Q: What surface of the target does this nanobody cover?

A: It covers several loops and a short helix on chloroplastic pyridoxal reductase (PLR1) from Arabidopsis thaliana. All structures and changes in binding here are computed, not measured.

Q: The target sequence is: CSNNTSNITTFKPLKLPLFWPWQKVKMGPLSVSPMGFGTWAWGNQLLWGYQTSMDDQLQQAFELALENGINLFDTADSYGTGRLNGQSERLLGKFIKESQGLKGKQNEVVVATKFAAYPWRLTSGQFVNACRASLDRLQIDQLGIGQLHWSTASYAPLQELVLWDGLVQMYEKGLVRAVGVSNYGPQQLVKIHDYLKTRGVPLCSAQVQFSLLSMGKEQLEIKSICDELGIRLISYSPLGLGMLTGKYSSSKLPTGPRSLLFRQILPGLEPLLLALSEIAKKRGKTMPQVAINWCICKGTVPIPGIKSVRHVEDNLGALGWKLTNDEQLQLEYAAKESPKSMIQNIFQTR

The starting nanobody, numbered sequentially rather than by an antibody scheme, is: QVQLVETGGGLVQPGGSLRLSCTASGFTFSNWAMHWVRQAPGKGLEWLSGYFPSGGTTSYADSVKGRFTISRDNAKNTLYLQMNSLQPDDTAVYFCARETYSWGHKDFLDYWGQGTQVTVSS

In silico complex, binder last:
């Protein structure tokens, strides 16, 4: 399925869409772009080196994504290092409010946020208040998707039922258009789906680590359950924190704490990285574009991070084309032949 | 309950050395990657070094590479930072922190010590 022959020779993106309207994806009552963007880096000083001097570039990157038809932006009430807790939501709200392209149309952006299962959130009212606090930081009246950030089933199962009731109340009060969960494993995903269904609330999305570095048996089972139950899977870390970009090697590690993880895992990824490089070269694409396109081809909605205008420009190139079935199988085989993969999130349940 | 307690800070002259210790309790220390982070007066947090639990893999920020050495003693549940060739801009509160296995959860460090002050002054 090759379709991208002349992007280089043409006009500014304003007139040529990167994807067609029928390529939008249903998430309950929502119609979202086939890729979204994550904002984990916004306010994250320790892992991603956030400084307030970066805000203008982040705003430009946000505008570029909007101009190219992206309408899904994922954040969380816990994003931001230390005193910057909640900064990701504050920045996203600011950018939405200040956007000239969105004036009068702010509700066309699908804001997805996540509410941490903190130990002090012990009543459904407290969980609803977390949603109201997120709406205040975002400066919007309604979320597109309100998500429980992780399950408490393994350590506080009674708390979890309270949080599920909180999600029901958020939906019933109109604070969110759709409800989702993050880091739910196969068994717990079915349980919350059934719980919400009996209360008239559809579970519209599930967000997990899903990529060529995180596609083991359990992740594939989650995807299968999502397909069966009509839940849209959102893929976080589609580039494996940058390991799938081709930018790094054993002699060229990222700066900062990711370098520790990269030293452990990256040398074991050679078969996968070679397959990514080969396909990228053949298709005239970058390795990140191939890795993200793979997630799209699997029927998920990936949310790579926004860190710079250049990163957004590159990631947008993942749209408008499809890997062939043979190319997908080549990548999957190479991932299986690689002796290393990403460590799964500790909060993901069974 | 997880606790991390740093010791070994103090006043030292430029060019001097200092060894920080971080004693851990409340979790299986040997299974967790551990990190040192500092905060200079009026500045943000700066990651310095990490130690992966198995295999002994370590990594360092460019600002301290060659001068600082991270090590750990699993029998004593203690993480160390040997700091050599100290300069005035190394003046900061130094924190020990535990890496979470939830890289998309919040930040990548979930539990922190109270910090120990290091002052480099003549």
């Amino acid at each position: 399925c090759s379709n991208n022959t002349s992007n280089i020779t043409t006009f500014k993106p304003l007139k040529l869409p990167l994807f067609w309207p029928w390529q939008k994806v249903k998430m309950g009552p929502l119609s979202v772009s086939p890729m979204g963007f994550g904002t984990w880096a916004w306010g994250n000083q320790l892992l991603w080196g956030y400084q307030t001097s970066m805000d203008d570039q982040l705003q430009q990157a946000f505008e570029l994504a909007l101009e190219n038809g992206i309408n899904l932006f994922d954040t969380a009430d816990s994003y931001g290092t230390g005193r910057l807790n909640g900064q990701s939501e504050r920045l996203l709200g600011k950018f939405i409010k200040e956007s000239q392209g969105l004036k009068g149309k702010q509700n066309e952006v699908v804001v997805a946020t996540k509410f941490a299962a903190y130990p002090w959130r012990l009543t459904s009212g407290q969980f609803v208040n977390a949603c109201r606090a997120s709406l205040d930081r975002l400066q919007i009246d309604q979320l597109g998707i309100g998500q429980l950030h992780w399950s408490t089933a393994s350590y506080a199962p009674l708390q979890e039922l309270v949080l599920w009731d909180g999600l029901v109340q958020m939906y019933e009060k109109g604070l969110v258009r759709a409800v989702g969960v993050s880091n739910y494993g196969p068994q717990q995903l079915v349980k919350i789906h059934d719980y919400l269904k009996t209360r008239g609330v559809p579970l519209c999305s599930a967000q997990v680590q899903f990529s060529l570095l995180s596609m083991g048996k359990e992740q594939l089972e989650i995807k299968s359950i999502c397909d069966e139950l009509g839940i849209r899977l959102i893929s976080y870390s589609p580039l494996g924190l940058g390991m799938l970009t081709g930018k790094y090697s054993s002699s060229k590690l990222p700066t900062g704490p990711r370098s520790l993880l990269f030293r452990q895992i990256l040398p074991g990824l050679e078969p996968l990285l070679l397959a990514l490089s080969e396909i990228a070269k053949k298709r005239g694409k970058t390795m990140p574009q191939v890795a993200i396109n793979w997630c799209i081809c699997k029927g998920t909605v990936p949310i790579p991070g926004i860190k710079s205008v250049r990163h957004v420009e590159d990631n947008l190139g993942a749209l408008g084309w499809k890997l062939t079935n043979d190319e997908q199988l080549q990548l999957e085989y190479a991932a299986k032949e690689s002796p290393k993969s990403m460590i799964q999130n500790i909060f993901q349940t069974r | 309950q997880v606790q991390l307690v740093e010791t070994g800070g103090g006043l030292v002259q430029p060019g001097g050395s200092l060894r920080l210790s971080c004693t851990a309790s409340g979790f299986t220390f040997s299974n967790w990657a551990m990190h040192w982070v500092r905060q200079a007066p009026g500045k943000g947090l700066e990651w310095l070094s990490g130690y992966f639990p198995s295999g002994g893999t370590t990594s360092y920020a460019d600002s301290v590479k060659g001068r600082f050495t991270i090590s750990r003693d699993n029998a004593k549940n203690t993480l160390y930072l040997q700091m050599n060739s100290l300069q005035p801009d190394d003046t900061a509160v130094y924190f020990c922190a535990r890496e979470t296995y939830s890289w998309g959860h919040k930040d990548f460090l979930d539990y922190w010590g109270q910090g120990t002050q290091v002052t480099v002054s003549s």

Each trial is compared with the reference, the best design so far. Binder S102, in CDR3, rests against target F347. Is binding preserved in the S102L variant?

A: No, the prediction is that it is probably reduced. Leucine also reaches target N345 and I346, but the backbone hydrogen bond between binder Y101 and target I346 disappears. Its bulk may unsettle the loop.

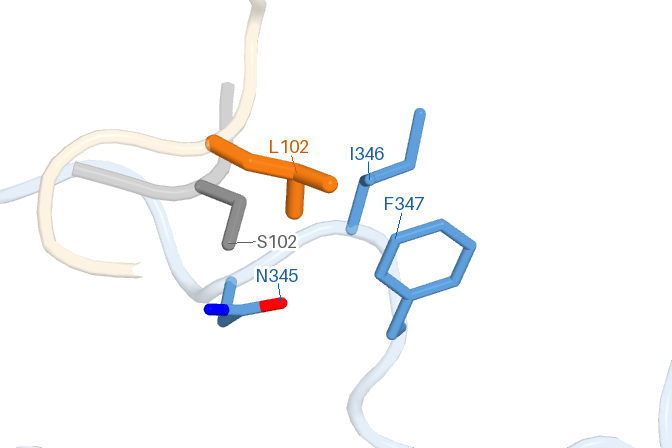
S102L beside target N345, I346 and F347, with the old side chain gray, the new one orange and target residues blue. Throughout, dashed lines are the polar contacts of just the one model drawn; the discussion ignores those that don't recur across predictions.

Q: In CDR3, G104 grazes target W40, Y79 and H149, while H105 meets target W150 and F347 and hydrogen-bonds to S78 through its backbone. Does G104Y/H105W make the association less stable?

A: Yes, the modelled association is probably less stable. Tryptophan keeps histidine's contacts and tyrosine adds packing, including against target H149 and N183, but backbone hydrogen bonds to target I346 and W40 are lost. The two larger rings together may crowd the loop.

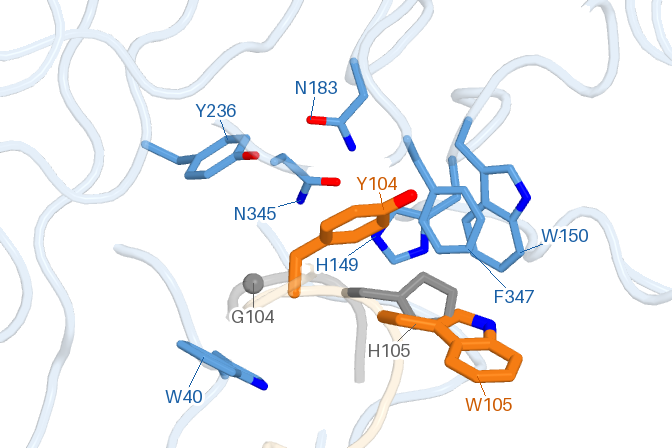
G104Y/H105W among target H149, W150, N183, N345 and F347.

Q: Returning to binder S102, against target F347, how would you describe the impact of S102N?

A: Negligible, as predicted, so the start remains the reference. Asparagine keeps that contact and hydrogen-bonds to target N345, perhaps offsetting lost backbone bonds to target I346 and S78.

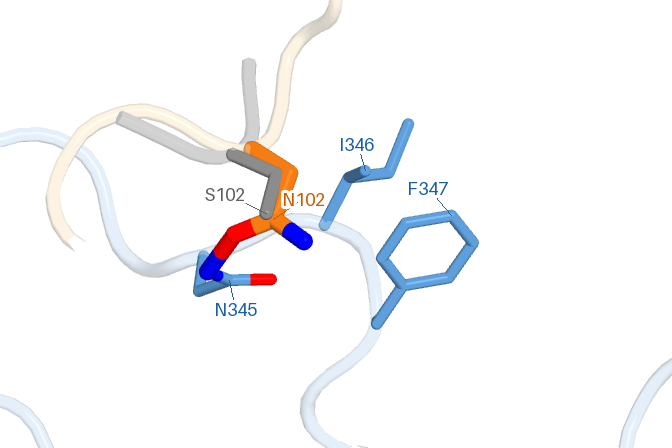
S102N with target N345, I346 and F347.

Q: Y51, in CDR2, only brushes target L260, and F108, in CDR3, lies against target L46, L47 and P257. The Y51I/F108W variant and the reference bind about equally: true or false?

A: False; the variant is predicted to bind better and becomes the reference. Isoleucine remains marginal to the interface. Tryptophan gives up target L46 but adds L241, R258 and L261, plausibly filling a largely hydrophobic hollow, though this trial cannot separate the substitutions.

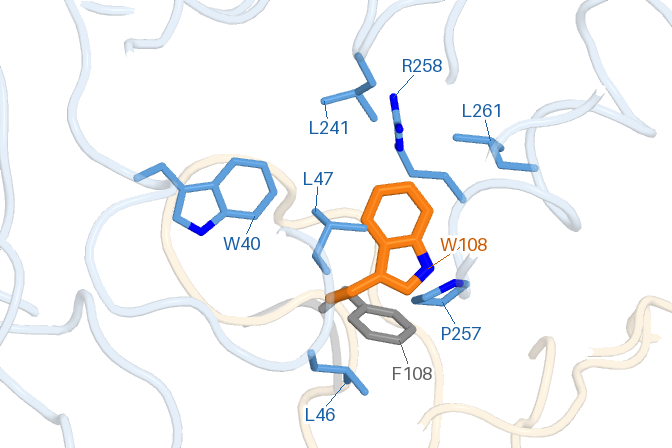
F108W among target L46, L47, L241, P257, R258 and L261.

Q: Binder I51 has just that glancing contact with target L260. Is I51F an upgrade or a downgrade?

A: A large predicted downgrade, with no reliable placement of the nanobody. The contacts do not explain it, especially as the start accommodates tyrosine here.

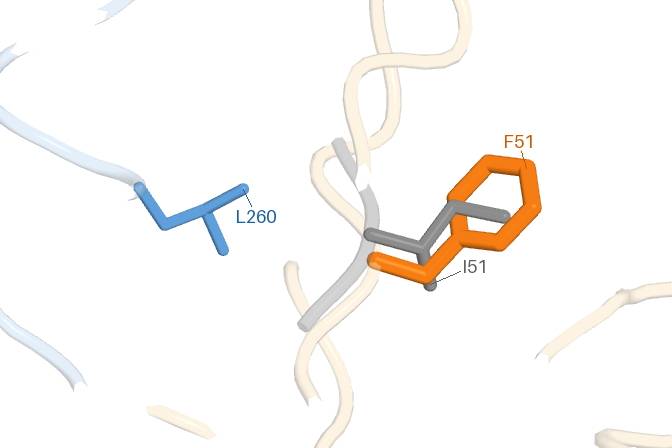
I51F with target L260.

Q: Next door in CDR2, G50 also skims target L260. Is binding preserved with G50F?

A: No, predicted binding is greatly reduced, and the model settles on no trustworthy arrangement. A ring may simply not fit where glycine sits.

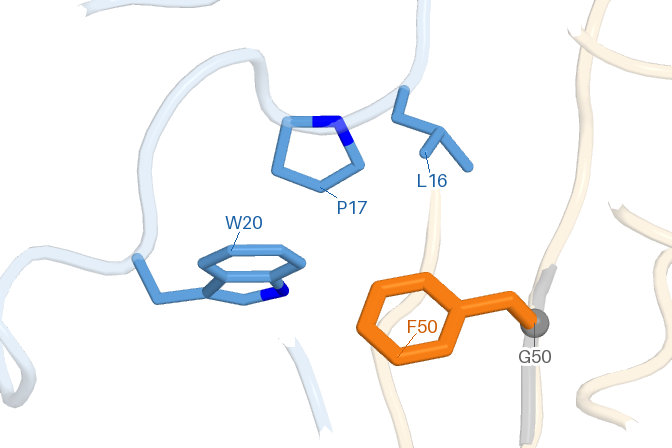
G50F with target L16, P17 and W20, the reference overlaid on the variant's pose.

Q: F52, in CDR2, leans on L260 and Q264 of the target helix. Does F52N make the association less stable?

A: Yes, far less stable in the prediction, which leaves the binding position uncertain. Asparagine's polar amide may be a poor partner for the target leucine.

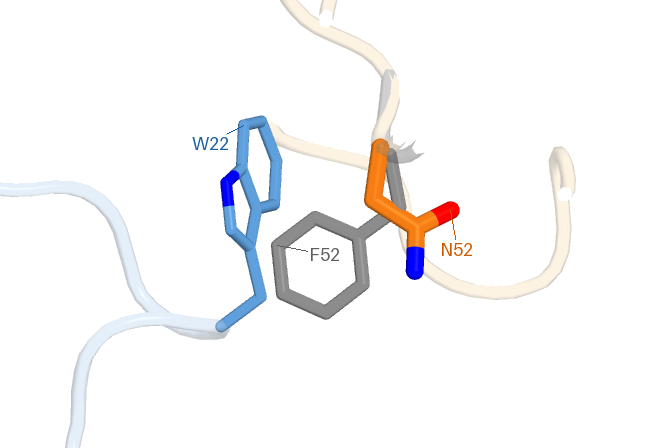
F52N with target W22, the reference overlaid on the variant's pose.

Q: How would you describe the impact of F52T, at that same contact with target L260 and Q264?

A: The predicted impact is positive, and F52T is carried forward. Threonine keeps both contacts, although binder V37 loses touch with target L46. A ring thus seems unnecessary, and threonine's methyl group may offer nonpolar packing that asparagine lacks.

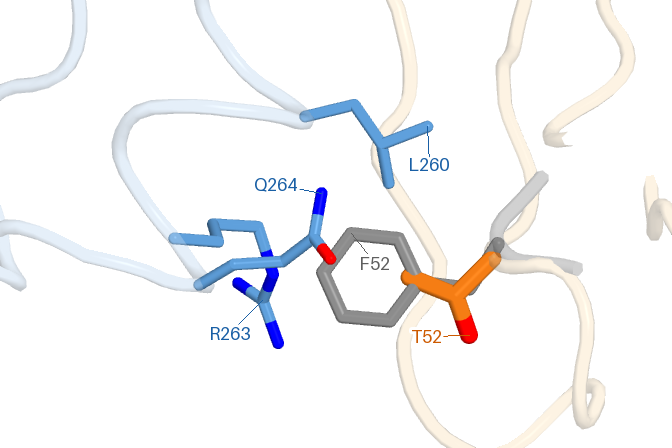
F52T beside target L260, R263 and Q264.

Q: In CDR3, W103 now contacts target L241, L261, M342 and I343, with a backbone hydrogen bond to N345. Binder H105 meets target H149, W150 and F347. W103M/H105F binds about as well as the reference: true or false?

A: True, they are expected to bind about equally, and the reference stands. Methionine keeps the backbone bond and trades target L261 and I343 for W40 and Q209. Phenylalanine trades target H149 for S78 and Y118. Both substitutions could be neutral, or their effects could cancel.

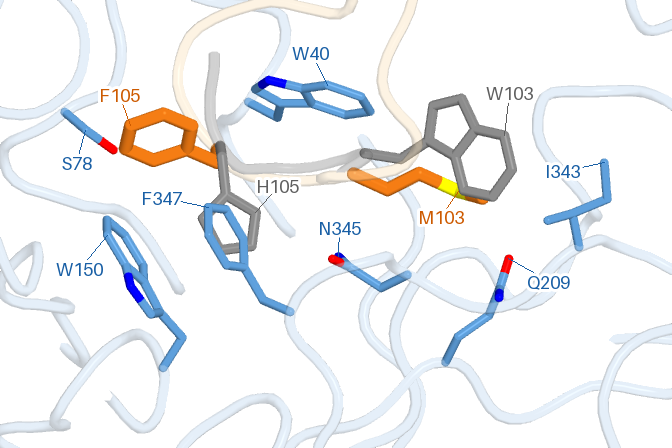
W103M/H105F among target W40, S78, W150, Q209 and F347.

Q: Framework W47 covers target G256 and P257, while binder H105 still meets target H149, W150 and F347. Is W47V/H105W an upgrade or a downgrade?

A: A steep computed downgrade, without a dependable complex to inspect. H105W appears earlier in a variant that stays in place, which casts suspicion on shrinking W47, but neither substitution is tested alone.

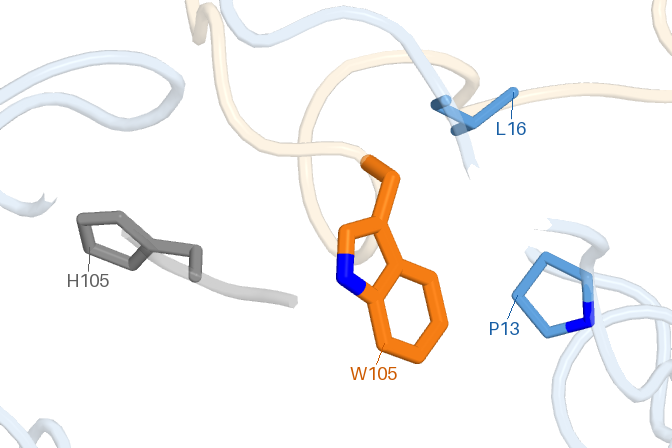
H105W with target P13 and L16, the reference overlaid on the variant's pose.

Q: Take binder H105 again, among those same target rings, along with CDR3's L109, which touches target L46. Is binding preserved with H105Y/L109F?

A: Preserved and improved, the prediction says, making this the reference. Tyrosine keeps histidine's partners and adds target S78 and Y118, while phenylalanine holds target L46 and adds P257. Broader aromatic packing is a likely reason, though the credit belongs to the pair.

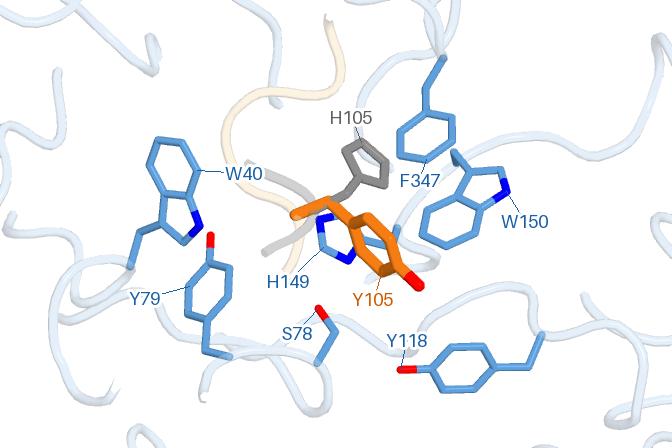
H105Y among target S78, Y118, H149, W150 and F347.

Q: Binder W47 still lies over target G256 and P257, and D107, in CDR3, touches target T81. Does W47T/D107L make the association less stable?

A: Yes, it is predicted to be much less stable, and no convincing binding geometry emerges. Threonine may be too small to cover the proline, or losing aspartate may disturb CDR3.

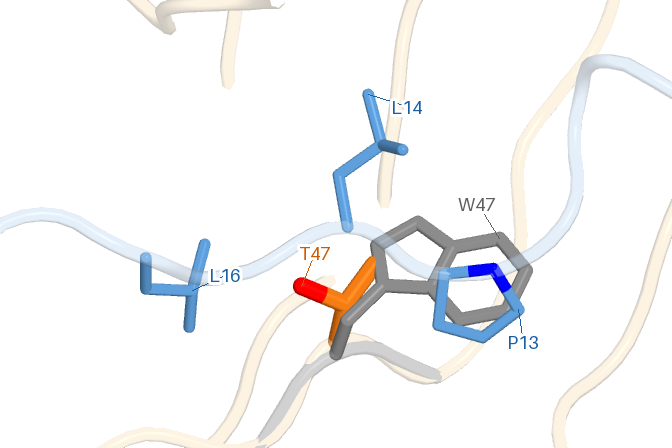
W47T with target P13, L14 and L16, the reference overlaid on the variant's pose.

Q: Y101, in CDR3, rests on target I343 and pairs backbone to backbone with I346. How would you describe the impact of Y101V?

A: Negative, according to the prediction, so tyrosine stays. Valine keeps the backbone bond and touches both residues, but binder W103 loses its packing against target W40, M342 and I343. Tyrosine may help hold that tryptophan in position.

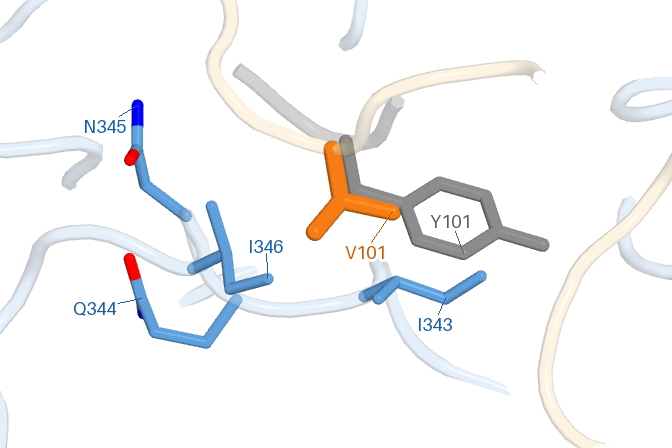
Y101V beside target I343, Q344, N345 and I346.

Q: Binder W108 nestles among target L47, L241, P257, R258 and L261. The W108F variant and the reference bind about equally: true or false?

A: False; the variant is predicted to bind worse. The smaller ring retains only target L47 and P257. This isolates position 108 and suggests that tryptophan's reach contributes to the gain from Y51I/F108W.

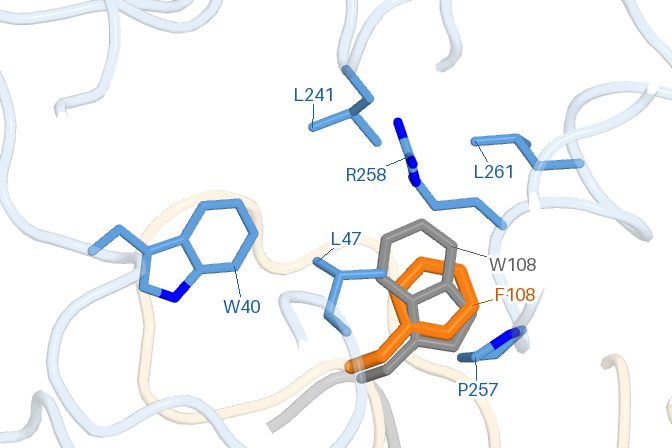
W108F among target L47, L241, P257, R258 and L261.

Q: Which design ranks highest overall?

A: The Y51I/F52T/H105Y/F108W/L109F variant, which has a confidently modelled interface and is predicted to bind far better than the start.

Its sequence is: QVQLVETGGGLVQPGGSLRLSCTASGFTFSNWAMHWVRQAPGKGLEWLSGITPSGGTTSYADSVKGRFTISRDNAKNTLYLQMNSLQPDDTAVYFCARETYSWGYKDWFDYWGQGTQVTVSS

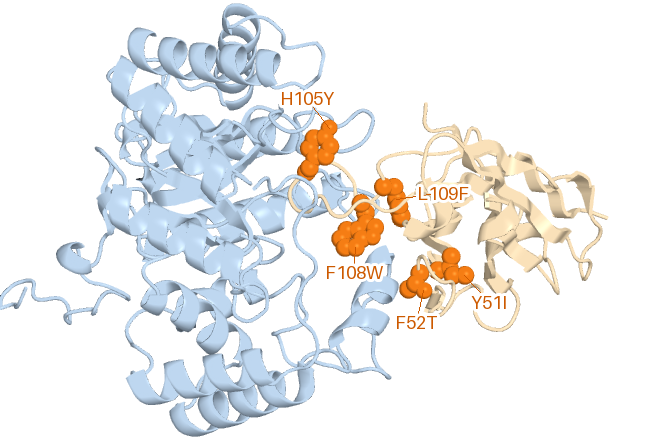
The whole final complex, with the target pale blue, the binder pale orange and side chains that differ from the start as orange spheres.

Q: What does this target want from a binder?

A: The predictions favor an aromatic CDR3. The clearest cases are tryptophan at 108, reaching target L241 and L261, and tyrosine over valine at 101. Binder Y105, by target W150 and F347, and F109, by target L46 and P257, are favored as a pair. Binder W103 packs widely, although methionine serves about as well when accompanied by H105F.

Along the target helix, they favor threonine at binder position 52 and appear to favor keeping the broad ring of W47 over target P257. They argue against phenylalanine at 50 or 51, asparagine at 52 and both pairs that shrink W47, and more tentatively against the added bulk of S102L or G104Y/H105W.